Recognition of thioredoxin TrxC by a helical minibinder

A shallow protein surface offers a binder little to enclose. Nonpolar groups must be covered by side chains of matching shape, while backbone groups and charges that lose their water need new partners. Thioredoxin TrxC from Paracoccaceae posed this problem around its active-site motif, where tryptophan, proline and methionine lay among open loops and charged residues. The binder was a helical protein of 64 residues.

Target sequence: MAEGLKLTCLECGQVNRVPADRLGSGPICGVCGATLADGRVREVDLAMLEKAARTDALPLVVDFWAPWCGPCRMMAPQYSEAAKALKGAARLVKLNTEEHPEAGSRYGIRGIPMLAAYRGGREAARQAGAMPAAGIVDWVRRAV

Starting binder sequence: DIEEIMKEAGNYLGDIDDTKRDIEKTKKLIKKAKNPEVRKILEDSLEMLKERLKRKEAEALANQ

Co-folded model of the target and the binder:
Amino acid sequence: MAEGLKLTCLECGQVNRVPADRLGSGPICGVCGATLADGRVREVDLAMLEKAARTDALPLVVDFWAPWCGPCRMMAPQYSEAAKALKGAARLVKLNTEEHPEAGSRYGIRGIPMLAAYRGGREAARQAGAMPAAGIVDWVRRAV
Amino acid sequence: DIEEIMKEAGNYLGDIDDTKRDIEKTKKLIKKAKNPEVRKILEDSLEMLKERLKRKEAEALANQ
């Protein structure tokens, strides 16, 4: 019986089921062909964030950021490095708060960058302030 | 360097009064930045914050 881990396609929104032993073999979305867990950071909108956080079997981390935010921009390459290091363990996404002004009230964001980690459909942790890649990886592994 | 600047920068807030605060913080960080790539990031951020402040002040005036 193929039970599979649920993963929301971050490009089209289709929920896919991926056997755990196949996570490392480059699973793709059965509808649109996008890769599901390749260690690259994806930009998402609020609808995708909410769906993936609620649905996914693999932990999801979001970086709430904005183009005008200096520390957000300094952290971006660090966040990308952390995403690569966490490939297979968590998916890392980012959400531009200038493009989604309601994010602040919906997620209680008082300052950016802010990271939030989701596991089992619930927020497991959040952390305000920029961090280097090693700090992000350590934080994620402790939170999920 | 980059880690020290990121730590001192902390987080930025987005409201009109906090945009002024973030502008001043960014100016101070530019003076401390030793790495040219970090300085460029901060200079770009500063220009965007100034434009954001102008837009938000115009919006506030229009709503009076």

All structures, and all verdicts on whether binding rose, fell or held, came from computation rather than measurement. Each step was made on the best design so far, called the reference, and compared with it. Substitutions always refer to the binder.

In the starting model, the binder's first helix lay against the target's Met74, Met75, Ala130 and Pro132. In the loop that followed, the binder's Tyr12 covered the target's Trp68, Cys69 and Pro71 and formed a backbone hydrogen bond with Ile112. The third helix ran past the target's Trp68 and made salt bridges to Arg73 and Glu98.

The first step was Asn11Met, after which predicted binding improved. Asn11 had rested against the target's Gly111 and Ile112, whereas methionine took over the place of Tyr12, covering Trp68, Cys69 and Pro71 and making the backbone hydrogen bond to Ile112. The binder's Leu13 gained contacts with the target's Trp68, Thr97 and Ile109, while Glu3 left Pro132. The loop had apparently shifted by one residue, so the benefit may have come from seating two nonpolar side chains at once. This variant became the reference.

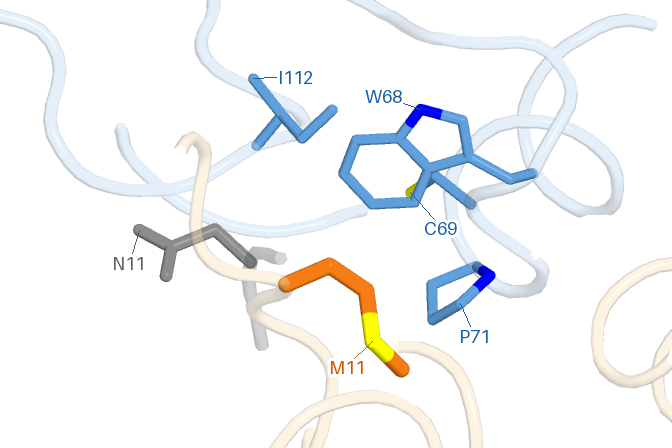
Asn11Met beside the target's Trp68, Cys69, Pro71 and Ile112, with the old binder laid onto the new pose, the old side chain in gray, the new one in orange and target residues in blue. Each close-up shows one of several predicted models, with close polar atoms joined by dashes; the discussion ignores those that don't recur across predictions.

The next step combined Met6Lys, Tyr12Glu and Leu13Tyr, and in the model it left the binder worse at binding the target. Lys6 touched the target's Ala130 and Met131 but gave up Met74, Met75 and Pro132. Glu12 only grazed Arg110, against which tyrosine had packed. Tyr13 kept the backbone bond to the target's Arg110 and found new ones to the backbone of Thr97 and Pro101, but lost leucine's contacts with Trp68, Ile109 and Ile112. Reduced nonpolar cover was a plausible cause, although no single substitution could be blamed.

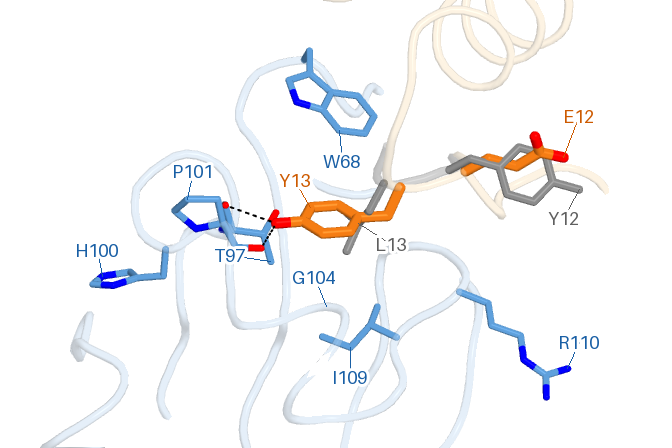
Leu13Tyr and Tyr12Glu with the target's Trp68, Thr97, Pro101, Ile109 and Arg110.

Met11Val was classified by the calculation as affinity-reducing. Valine preserved the backbone bond to the target's Ile112 and packed against Trp68, Cys69 and Ile112, but no longer reached Pro71. Nonpolar character alone thus seemed insufficient here, and the short, branched side chain probably left part of the surface uncovered.

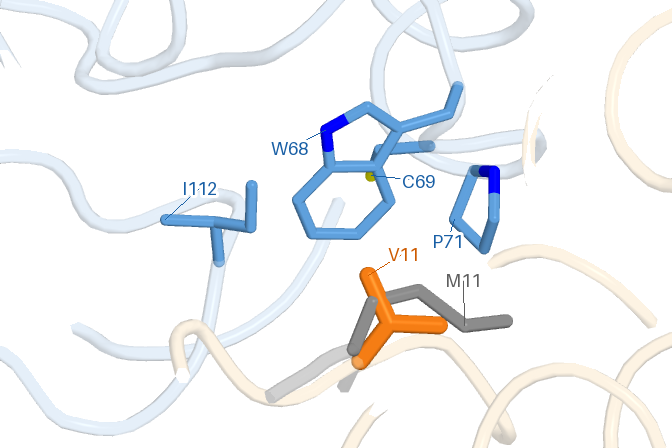
Met11Val with the target's Trp68, Cys69, Pro71 and Ile112.

Introduced into the third helix, Arg52Met was a setback for predicted binding. Arginine had served two purposes, lying against the target's Trp68 while pairing its charge with Glu98. Methionine reproduced only the packing, which suggested that the salt bridge was worth having.

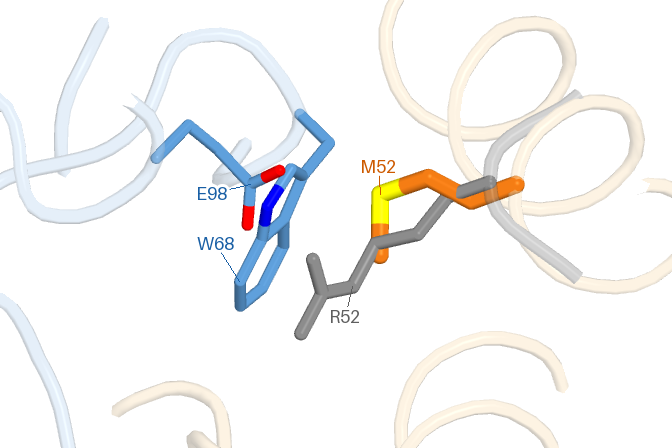
Arg52Met with the target's Trp68 and Glu98.

With Glu3Arg, affinity was expected to stay about where it was. Neither side chain made a lasting contact with the target, so reversing the charge at this position in the first helix had little to act upon. The reference kept its glutamate.

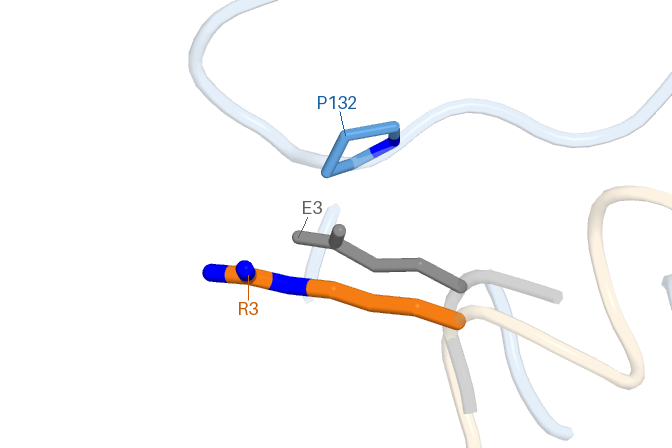
Glu3Arg and the target's Pro132.

With Arg21Glu, Arg52Gly and Arg55Leu in place, the binder was predicted to fall far short of the reference. No reliable bound arrangement emerged, so only the former contacts could be examined. Arg21 had lain near the like charge of the target's Arg110, which might have made glutamate seem attractive. The other two substitutions, however, removed both salt bridges to the target's Glu98 and stripped a side chain from Trp68, and glycine also tends to weaken a helix. Any of these effects could have contributed.

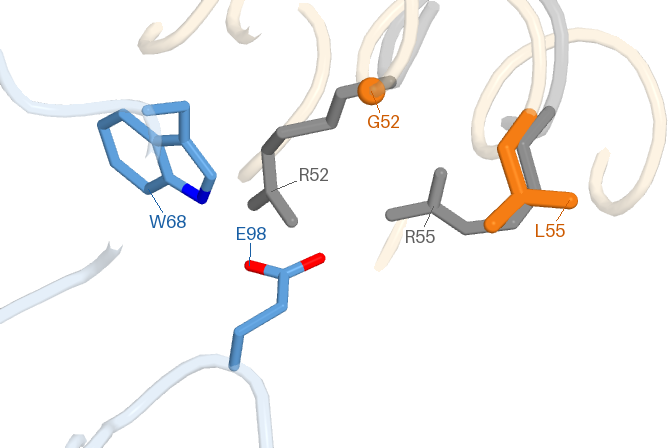
Arg52Gly and Arg55Leu near the target's Trp68 and Glu98, with the variant laid onto the earlier design's pose.

After Met48Phe, computed binding deteriorated. Both side chains packed from the third helix onto the target's Pro67 and Trp68, so the contacts did not account for the difference. Possibly a rigid ring conformed to this surface less well than a flexible chain.

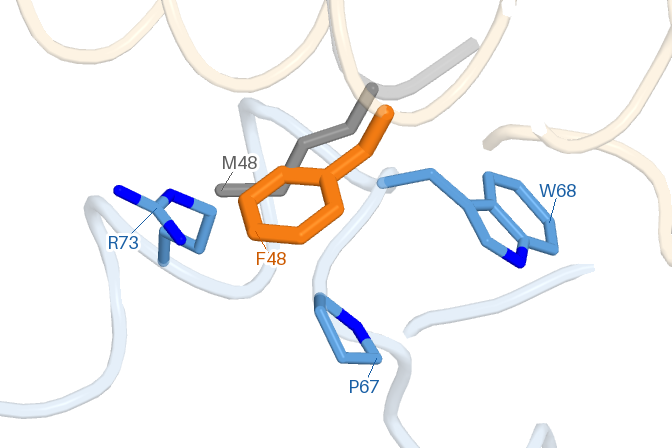
Met48Phe with the target's Pro67, Trp68 and Arg73.

Together, Ala9Tyr, Ser45Met and Arg52Tyr left the modelled binder much worse at binding, and its position on the target could not be assigned with confidence. In the reference, Ala9 had made no persistent contact, Ser45 had hydrogen-bonded to the backbone of the target's Gly70, and Arg52 had engaged Trp68 and Glu98. The step sacrificed a hydroxyl group and a charge while adding bulk at positions 9 and 45. Crowding and lost polar pairing were both credible explanations, but they could not be separated.

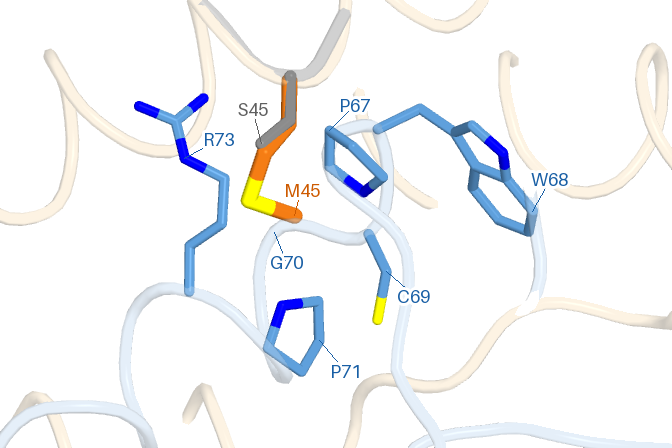
Ser45Met beside the target's Trp68, Gly70, Pro71 and Arg73, with the variant laid onto the earlier design's pose.

Leu29Pro fell into the class predicted to reduce affinity. Leucine, in the second helix, had only brushed the target's Pro71, yet the losses spread well beyond it: the binder's Ile2 and Val38 parted from Met74, and Leu42 from Gly70. Proline cannot donate the backbone hydrogen bond that a helix requires, so it probably disturbed the bundle that held the other helices in position.

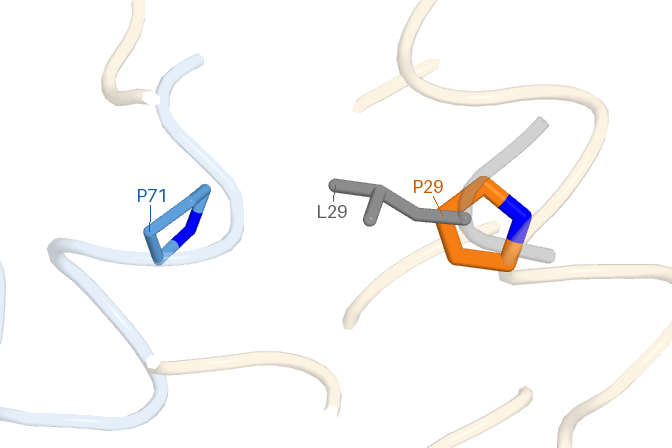
Leu29Pro and the target's Pro71.

Tyr12Trp was a neutral change for modelled binding and was not retained. Tyrosine had packed on the target's Arg110, while tryptophan merely skimmed Trp68, Arg110 and Gly111. With Met11 occupying the central place, position 12 seemed peripheral, and a larger ring found no additional purchase there.

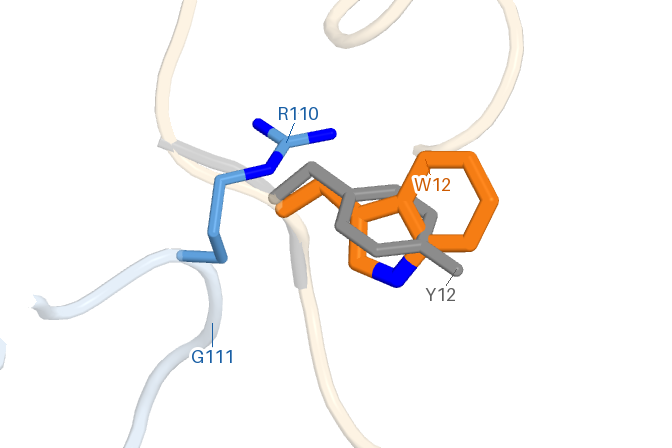
Tyr12Trp with the target's Arg110 and Gly111.

With Asp22Asn, affinity was expected to increase. Aspartate and asparagine, in the second helix, each made only marginal contact with the target's Trp68, so the contacts left the gain unexplained. A neutral amide might have been easier than a carboxylate to shelter beside the interface, but this remained conjecture. The variant, now carrying Met11 and Asn22, became the reference.

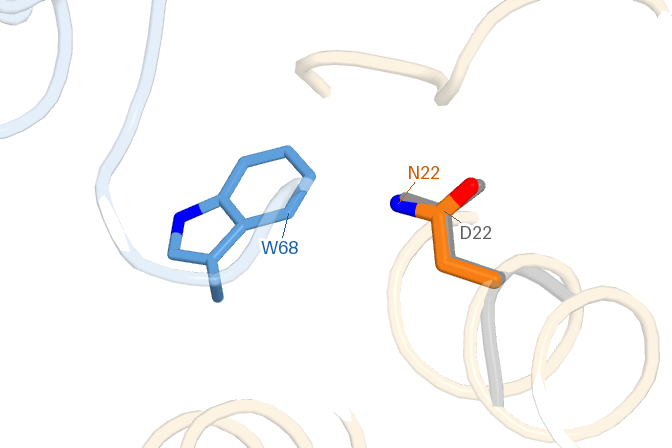
Asp22Asn and the target's Trp68.

Carrying Met11Phe, the binder appeared in the model to match the reference. Phenylalanine covered the target's Trp68, Cys69 and Pro71, kept the backbone bond to Ile112 and also packed against that residue. Small adjustments followed elsewhere, as the binder's Met6 gained a backbone bond to the target's Ala130 and Leu42 lost touch with Gly70. Taken with the valine result, this suggested that position 11 needed a nonpolar group able to reach Pro71, whether a chain or a ring. Methionine stayed.

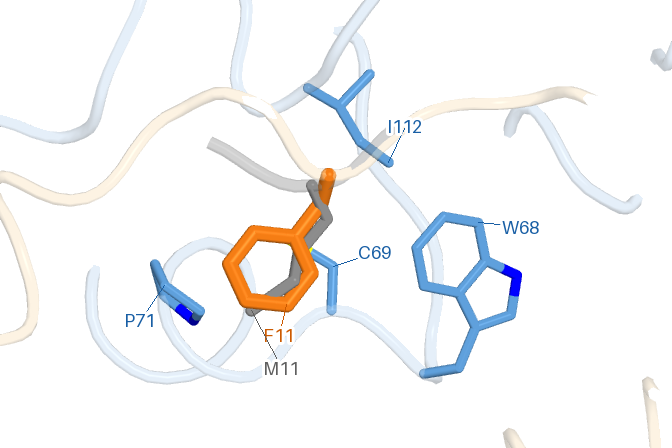
Met11Phe with the target's Trp68, Cys69, Pro71 and Ile112.

After Lys31Glu, predicted binding remained comparable. This position in the second helix made no stable contact with the target in either form. As at position 3, a charge reversal outside the interface was tolerated without benefit, and it was not carried forward.

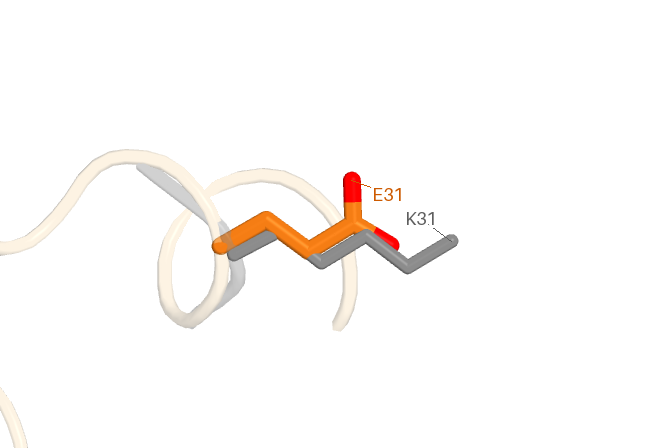
Lys31Glu, with no target residue near enough to be drawn.

The combination of Met6Phe, Tyr12Arg and Asp44Glu left the modelled binder better at binding the target. In the current reference, Met6 had touched the target's Ala130, Met131 and Pro132; phenylalanine held these and extended to Met74, Met75 and Gln78. The binder's Ala9 also settled against the target's Pro71. Arg12 was as loosely engaged as tyrosine had been, and Glu44 maintained the salt bridge to the target's Arg73. Methionine side chains mould well around aromatic rings, which made Phe6 the likeliest contributor, though it was never tested alone. All three substitutions entered the reference.

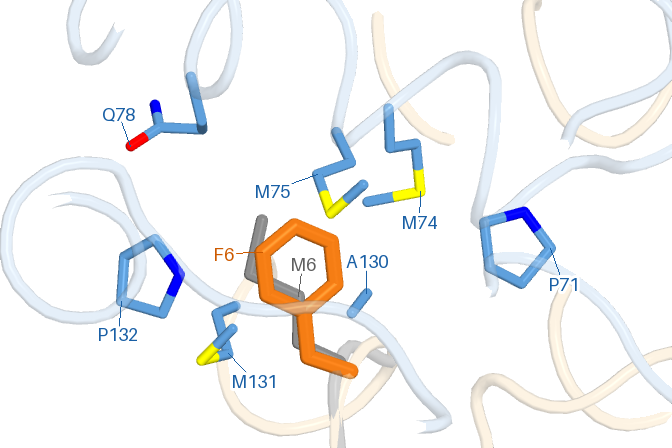
Met6Phe among the target's Met74, Met75, Gln78, Ala130, Met131 and Pro132.

Ala9Leu was computed to be affinity-reducing. In this reference, the loop alanine fitted against the target's Pro71, Gly129 and Ala130, whereas leucine held no regular contact at all. The binder's Phe6 also lost the target's Met74, Leu13 its packing on Arg110, and Leu29 its contact with Pro71. A space suited to a methyl group had probably been overfilled, displacing the loop and its neighbours.

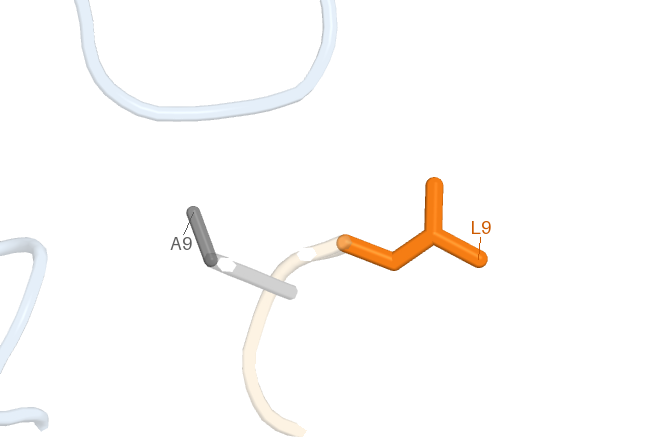
Ala9Leu, with the old binder laid onto the new pose and no target residue near enough to be drawn.

Met48Arg made no clear difference to predicted binding and was not adopted. Arginine packed on the target's Pro67 and Trp68 as methionine had, although it brought its charge close to that of Arg73. Since phenylalanine had fared worse at this position, a long, flexible chain seemed to matter more than overall hydrophobicity.

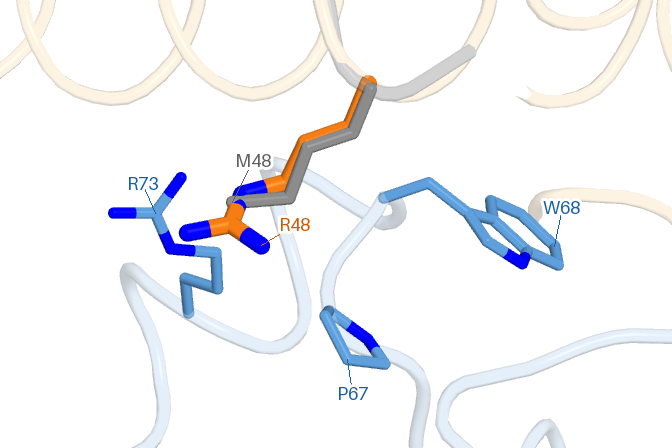
Met48Arg with the target's Pro67, Trp68 and Arg73.

The best design overall carried Met6Phe, Asn11Met, Tyr12Arg, Asp22Asn and Asp44Glu. It was predicted to bind far better than the starting binder, and its interface was modelled with confidence.

Final binder sequence: DIEEIFKEAGMRLGDIDDTKRNIEKTKKLIKKAKNPEVRKILEESLEMLKERLKRKEAEALANQ

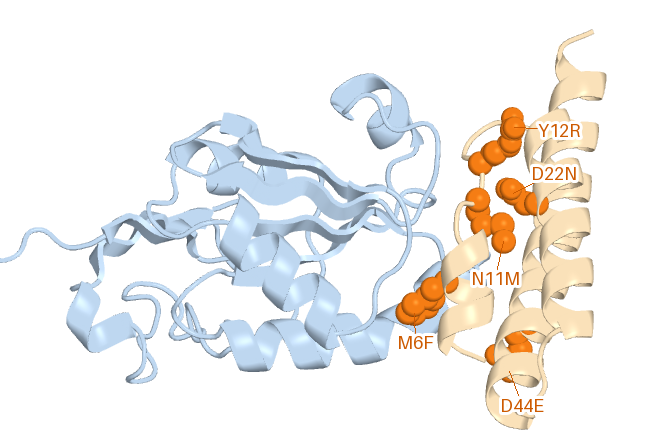
The whole final complex, with the target in pale blue, the binder in pale orange and the side chains that differ from the start as orange spheres.

The predictions favored a binder whose loop paired with the target's backbone at Ile112 and Arg110 while covering the surface around Trp68. In the binder, this called for methionine or phenylalanine at position 11, with leucine at 13 and a small residue at 9. The best design also set Phe6 into the target's methionine-rich patch, and gathered Ile2, Ile5, Val38, Ile41 and Leu42 around the target's Met74. Along the third helix, the models favored a flexible chain at 48 and arginine at 52, which joined packing on the target's Trp68 to a salt bridge with Glu98. The binder's Arg55, Ser45 and Glu44 supplied further polar links to the target's Glu98, Gly70 and Arg73, though their separate worth was not established. Asparagine was preferred to aspartate at 22, while positions 3, 12 and 31 tolerated the single substitutions tried. The predictions argued against shortening the side chain at 11, enlarging that at 9, placing a ring at 48, removing the charge at 52 or interrupting the second helix with proline.